# Shaping a minibinder for a Bacillota excisionase

The target was an excisionase from Bacillota: MDNGVLAYRALLEKRKEKAPFWEKNVLTVEEAAEYTGIGRTKIRQIIMKGDCPFAVTNGVQVCVIRDKFIDYLDKQFRI

The starting design was a 75-residue minibinder: SPIDQRLLNEIFEIISYAENNFEKLKSPGGRREFIRMLNYAKRTLEELKRRGASPFIVIMASEIIEDLEDILAAL

All structures and binding effects described here were predicted by computer, not measured.

## The target's helix and nearby loop

The first mutant carried F12W and E19H, both in binder helix 1, and scored level with the starting design, which remained the parent. F12 had rested against target R44, Q45 and M48. The larger tryptophan traded R44 for T41, hydrogen-bonding to its backbone, while H19 preserved the glutamate's hydrogen bond to that same threonine. Binder F56 and E63 lost some packing, which may have offset the new contacts.

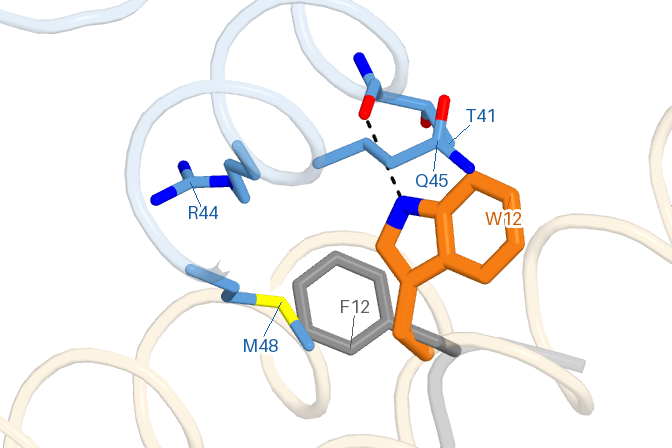
F12W beside target T41, R44, Q45 and M48, with the old side chain in gray, the new one in orange and target residues in blue. Throughout, dashed lines are the polar contacts of just the one model drawn; only those that persist from model to model count as bonds in the text.

Pairing S16G in helix 1 with I59V in helix 3 also left the score about where it was. Glycine gave up the serine's hydrogen bond to target Q45, and valine, one carbon smaller than isoleucine, still reached the target loop at G59, V60 and Q61. Neither that bond nor the extra carbon seemed essential. The parent was unchanged.

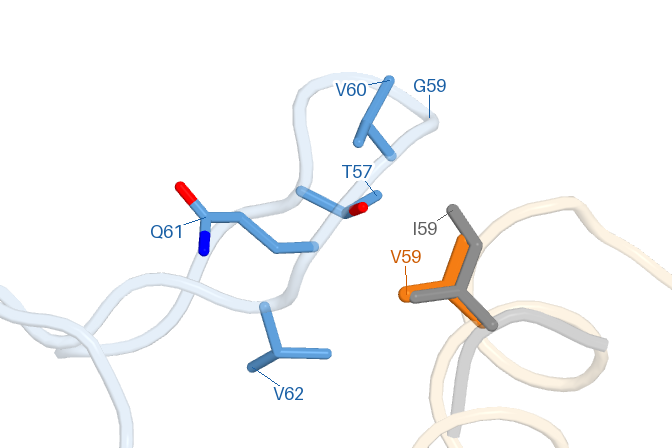
I59V with target T57, G59, V60, Q61 and V62.

M60R and E63R, both in helix 3, scored far below the parent. Binder M60 had lain against target R44, I47, M48 and V62, while E63 formed a salt bridge with R44 and a hydrogen bond to the V62 backbone. The mutant could not be placed reliably on the target, but two new positive charges beside R44 would be expected to repel it.

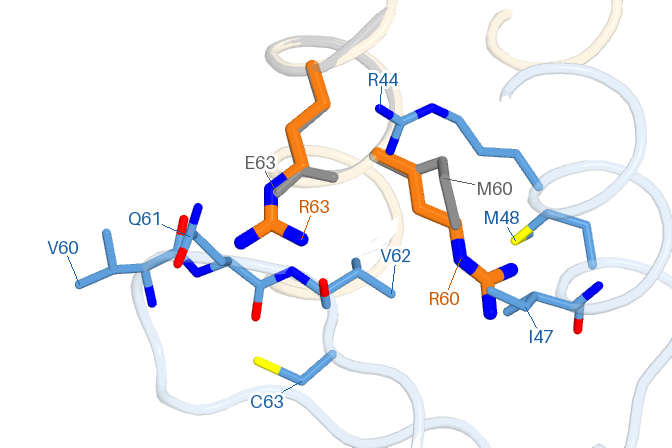
M60R and E63R laid onto the parent's pose, near target R44, I47, M48 and V62.

Next came L38I in helix 2 and I64V in helix 3, which scored above the parent and were carried forward. Position 38 made no lasting target contact in either form, and V64 touched target R44 as isoleucine had, so their own contacts did not explain the gain. Elsewhere, binder E19 exchanged its hydrogen bond to target T41 for a salt bridge with R40. Binder F56 gained target A55, and target M48 picked up binder Q5 while losing F12 and F56.

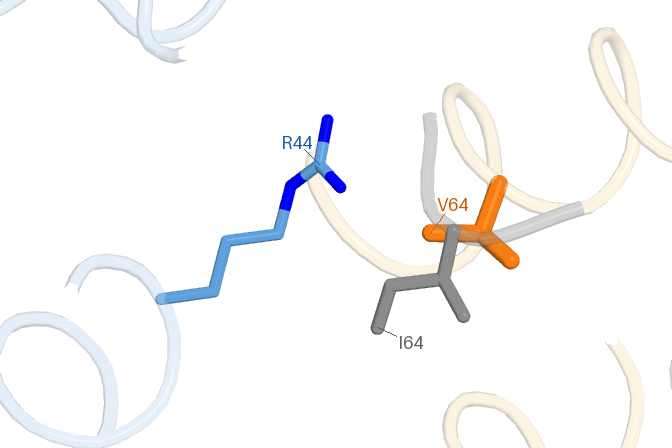
I64V next to target R44.

With F12Y and I59E, the design scored far below its new parent and had no dependable predicted pose. F12 had contacted target T41, R44 and Q45, and I59 had covered target T57, G59, Q61 and V62. Tyrosine added only a hydroxyl, whereas glutamate put a charge where a hydrocarbon had packed. The cost of partly burying that charge was a plausible cause, though neither substitution was tested alone.

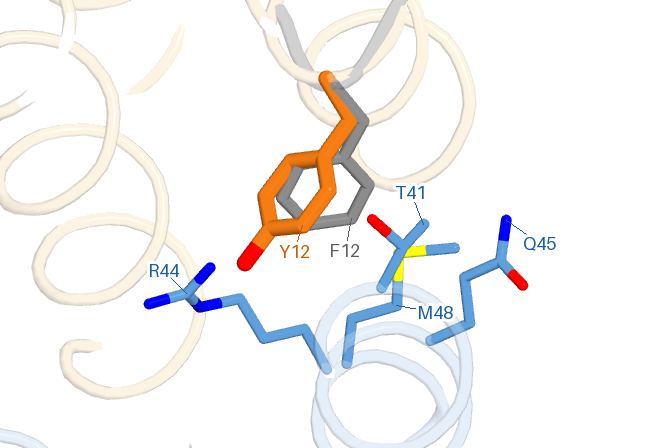
F12Y overlaid on the parent's pose, with target T41, R44, Q45 and M48.

## Around target I47, M48 and the adjoining strands

A mutant combining Q5M, F56N, I57L and E63L scored far below the parent too. Binder Q5 and I57 had touched target M48, and F56 had covered a largely nonpolar patch formed by target I47, A55, V56, T57 and V62. Small, polar asparagine was probably a poor replacement for that ring, and leucine could supply neither the salt bridge nor the hydrogen bond of E63. The new contacts were too uncertain to read.

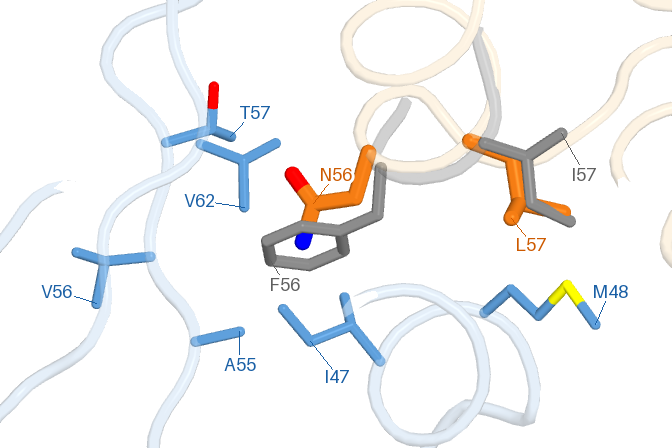
F56N and I57L laid onto the parent's pose, among target I47, M48, A55, V56, T57 and V62.

Four substitutions in helix 3, P55S, F56M, I59V and M60V, together scored above the parent, and this mutant took its place. Flexible, nonpolar M56 kept the ring's partners and added target M48. Binder V59 sat on the target loop, S55 grazed target T57 and G59, and the shorter V60 retained target R44 and M48 while releasing I47 and V62. Binder E19 returned from target R40 to T41. The slimmer side chains may have seated the helix better, but none could be credited individually.

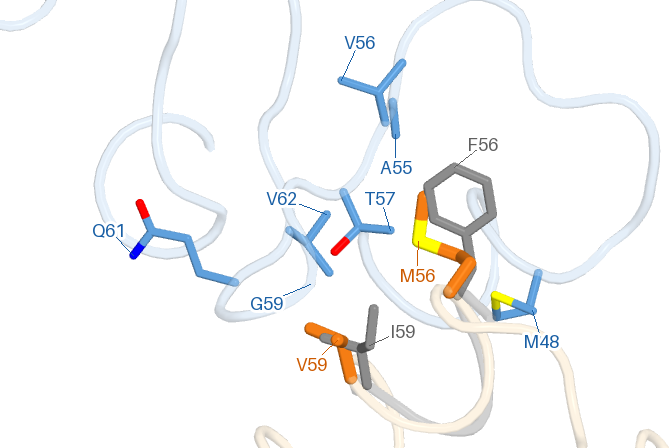
F56M and I59V with target M48, A55, V56, T57, G59, Q61 and V62.

Q5R, L8H, M56S and V59I sent the score far below the parent's, leaving no trustworthy model of the complex. Binder L8 had leaned on target M48, which Q5 only brushed, and M56 had spanned the nonpolar patch. Since isoleucine had served at position 59 in earlier parents, the likelier causes were the small, polar serine on that patch and the replacement of greasy L8 with histidine.

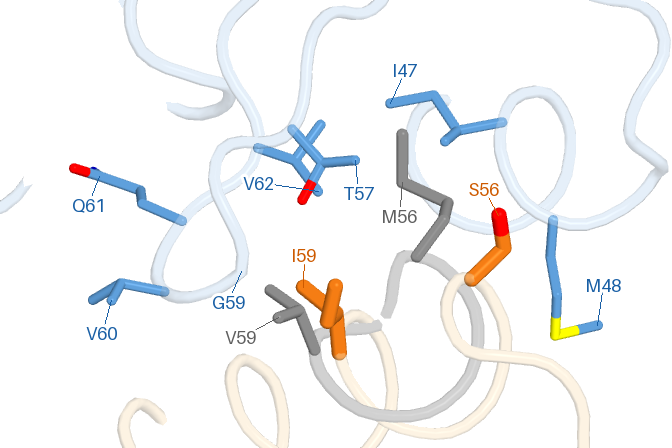
M56S and V59I near target I47, M48, T57 and G59 through V62.

The F12D and E63M mutant likewise scored far below the parent. Aspartate removed the aromatic surface that had met target R44, Q45 and M48. Methionine, although similar to glutamate in length, had no carboxylate to pair with target R44 or accept a hydrogen bond from the V62 backbone. Either loss could have mattered, and the prediction settled on no clear arrangement.

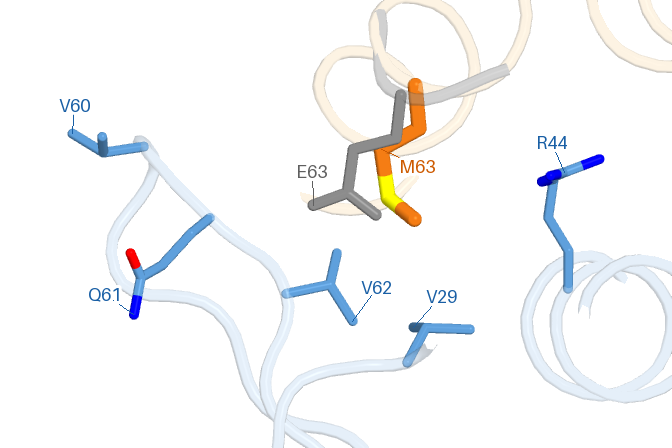
E63M with target V29, R44, V60, Q61 and V62.

## Along the target helix at R44, Q45 and M48

S16E with M57 in place of isoleucine (I57M) scored above the parent, and both substitutions were kept. S16 had by then only skimmed target T41 and Q45, whereas the longer glutamate hydrogen-bonded to Q45. M57 lay against target M48 as isoleucine had, and binder F12 lost its contact there. Glutamate's reach and its charge near an arginine-bearing helix may have helped, although losing the serine's bond to Q45 had earlier made little apparent difference.

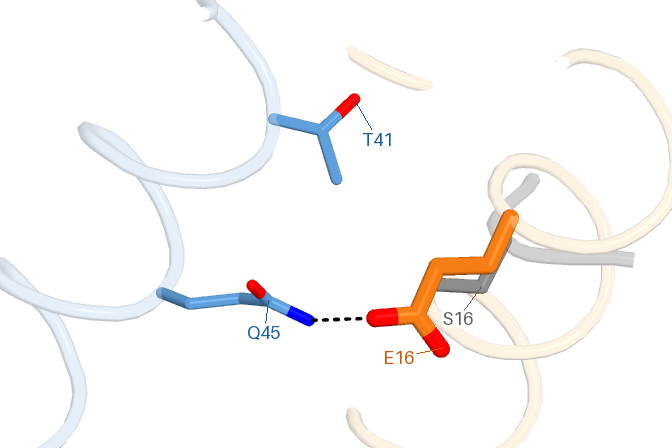
S16E beside target T41 and Q45.

P2R, Q5M, S55P and M57I together scored on a par with the parent and were not adopted. Position 2 stayed clear of the target, and position 55 remained at the fringe near target T57. Binder M5, I57 and F12 all met target M48, so gathering more nonpolar contact around that residue brought no evident net benefit.

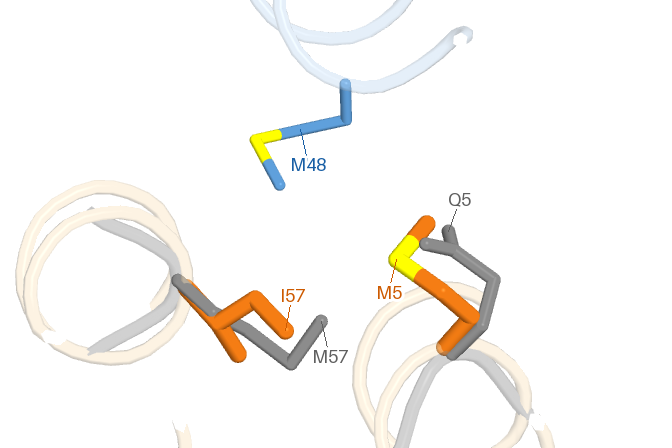
M57I and Q5M around target M48, with the parent laid onto the mutant's pose.

The combination of E16Q and E63I scored far below the parent, and its placement on the target was unresolved. Glutamine could in principle still hydrogen-bond to target Q45, and position 16 had previously tolerated even glycine. That pointed toward E63I, which took away the carboxylate linking target R44 and the V62 backbone and put a branched hydrocarbon in its place.

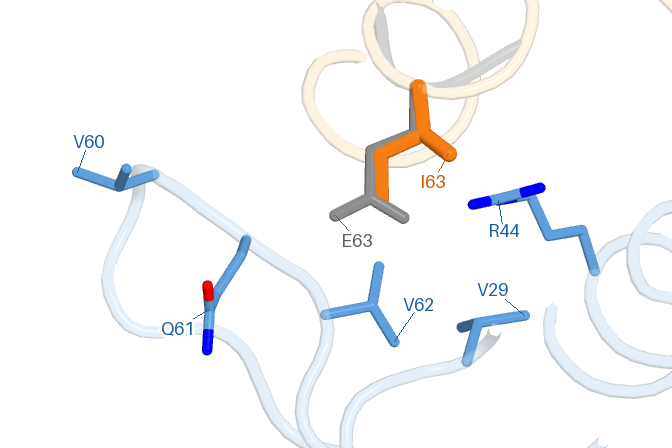
E63I overlaid on the parent's pose, with target V29, R44, V60, Q61 and V62.

Another mutant brought together F12N, E16I, M57F and D67E, and it scored far below the parent. N12 touched target M48 instead of R44 and Q45, and I16 rested on target T41 with no hydrogen bond to Q45. The bulkier F57 reached target M48 and G50, while binder M56 lost M48. Because E67 preserved the aspartate's salt bridges to target R40 and R44, the damage more likely came from uncovering Q45 or disturbing the packing around M48.

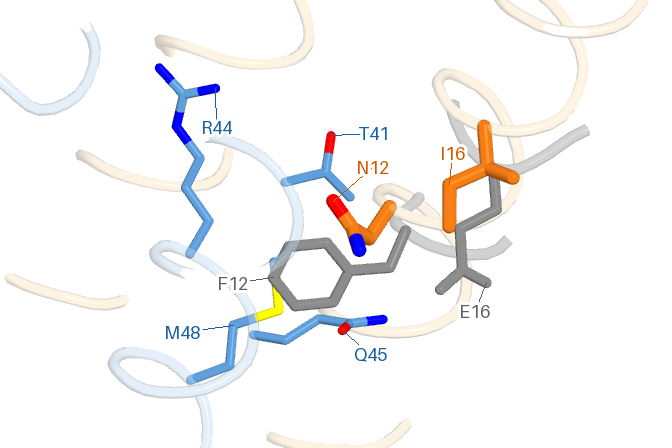
F12N and E16I with target T41, R44, Q45 and M48.

## The target-facing side of binder helix 3

V59A and I71L scored below the parent. Valine had spanned target G59, V60 and Q61, but alanine's lone methyl group reached only V60. Binder E19 also lost its hydrogen bond to target T41. Position 71 had no persistent target contact before or after, making thinner coverage of the loop the simplest explanation.

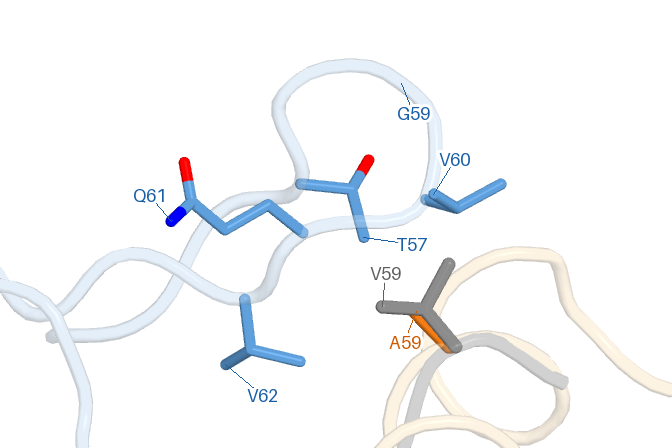
V59A beside target T57, G59, V60, Q61 and V62.

Introducing V60E and E63Y into the binder gave a score far below the parent's. Binder V60 had nestled against target R44 and M48, with E63 about a helical turn away. The pair effectively moved a negative charge into more nonpolar surroundings and left a bulky ring at its old site. No reliable pose emerged, but the result suggested that simply having an acid somewhere near R44 was not enough.

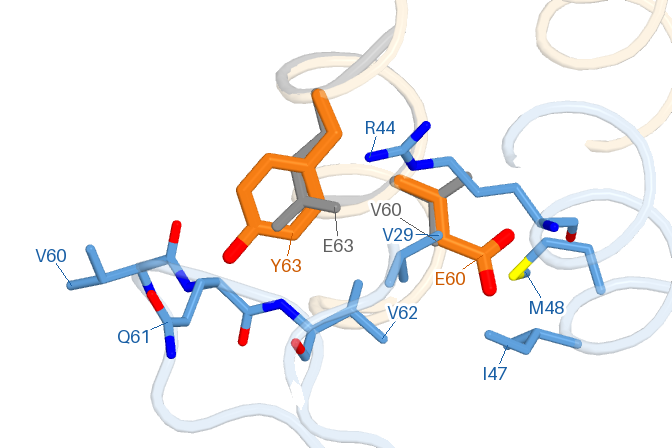
E63Y and V60E laid onto the parent's pose, near target R44, I47, M48 and V62.

The mutant with L8I, S55D, M56K and M57V came in below the parent. I8 and V57 both maintained contact with target M48, and D55 only brushed target G59. K56 hydrogen-bonded to the backbone of target I47 and G50 and still lay along I47 and M48, but it abandoned A55, V56, T57 and V62. The new polar bonds apparently did not repay the packing lost on the target's strands.

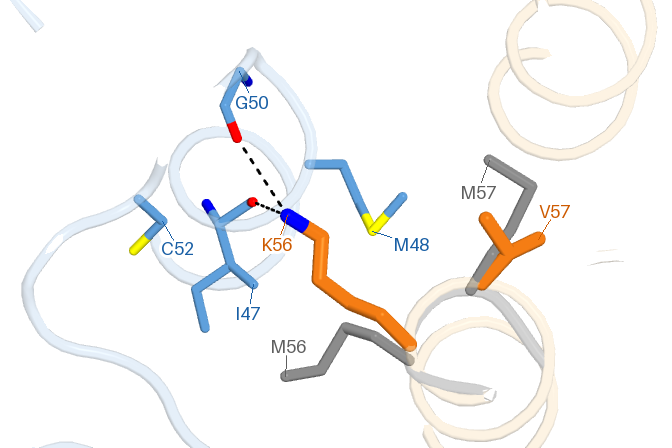
M56K and M57V with target I47, M48, G50 and C52, the parent laid onto the mutant's pose.

## Where binder helices 1 and 3 share the interface

Q5M and M57I, this time as a pair, scored about even with the parent, which stayed in place. M5 made fuller contact with target M48 as I57 drew back from it, so the two may have cancelled out. The similar result when P2R and S55P were also present suggested that those peripheral substitutions had mattered little.

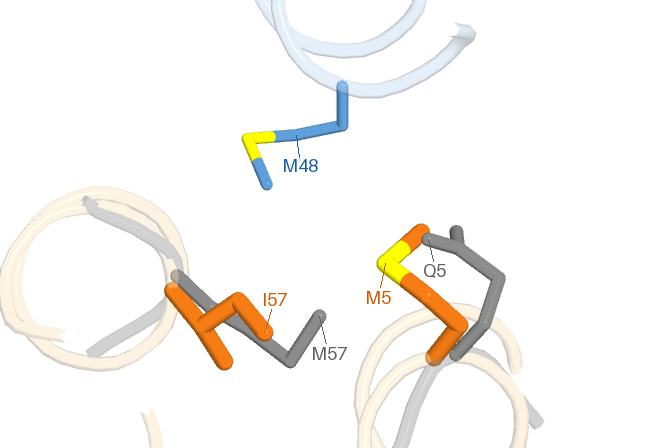
Q5M and M57I next to target M48.

L8R with E63W scored far below the parent and yielded no convincing docked structure. Arginine placed a charge where leucine had met the nonpolar side chain of target M48. Tryptophan could not reproduce the glutamate's salt bridge to target R44 or accept its hydrogen bond from the V62 backbone. Every mutant lacking E63 had fared this way, though each also carried at least one other substitution.

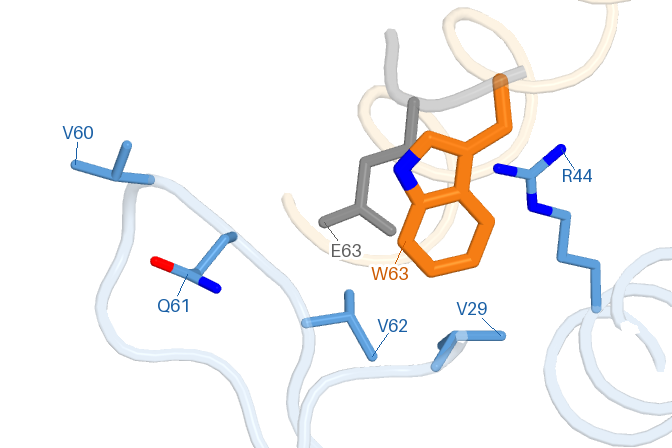
E63W with target V29, R44, V60, Q61 and V62.

F12W, I15A, E19H and M56W produced a mutant that scored far below the parent, with its position on the target uncertain. F12W and E19H had been neutral together in the starting design, which cast suspicion on the other two. I15 had only grazed target T41, though it may have supported the binder's own fold. M56 had fitted between the target's helix and strands, where a rigid double ring may have been too large even though phenylalanine had been accepted.

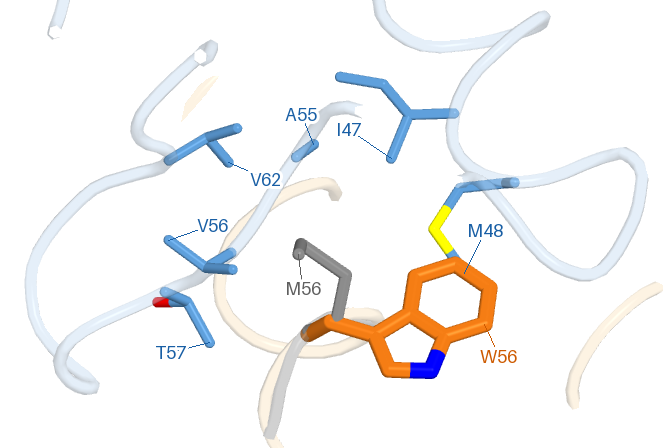
M56W overlaid on the parent's pose, among target I47, M48, A55, V56, T57 and V62.

## The whole interface

The best design carried S16E, L38I, P55S, F56M, I57M, I59V, M60V and I64V. It scored far above the starting design, and its interface was predicted with confidence.

Its sequence was: SPIDQRLLNEIFEIIEYAENNFEKLKSPGGRREFIRMINYAKRTLEELKRRGASSMMVVVASEVIEDLEDILAAL

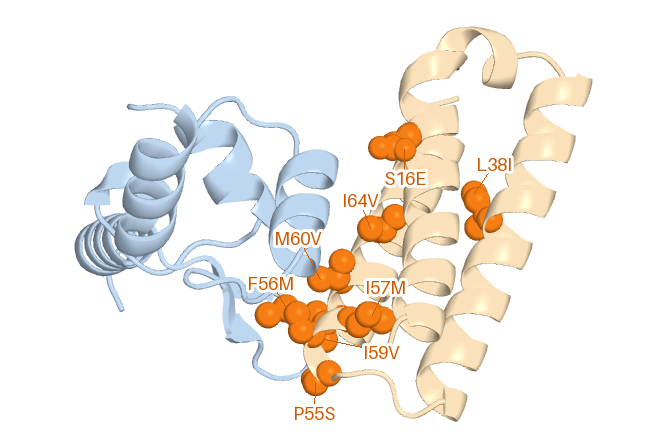
The final complex, with the target in pale blue, the binder in pale orange and side chains that differ from the start as orange spheres.

The predictions favored a binder that set acidic residues beside a compact nonpolar surface on helix 3. Binder E63 paired with target R44 and hydrogen-bonded to the V62 backbone, while D67 bridged target R40 and R44. The preferred nonpolar set was methionine at binder position 56 across target I47, M48 and the strands, valine or isoleucine at 59 on the loop, and modest hydrophobic side chains at 57 and 60 against target M48.

On helix 1, the favored side chains were leucine at position 8 against target M48, an aromatic ring at 12 over Q45, and hydrogen-bonding groups at 16 and 19 facing Q45 and T41, both glutamates in the best design.

Because substitutions always came in groups, the warnings are inferences. The predictions argued against replacing binder E63, putting a polar, charged or very bulky residue at 56, shrinking 59 to alanine, adding charge at 8, 59 or 60, and exchanging the ring at 12 for a small polar side chain.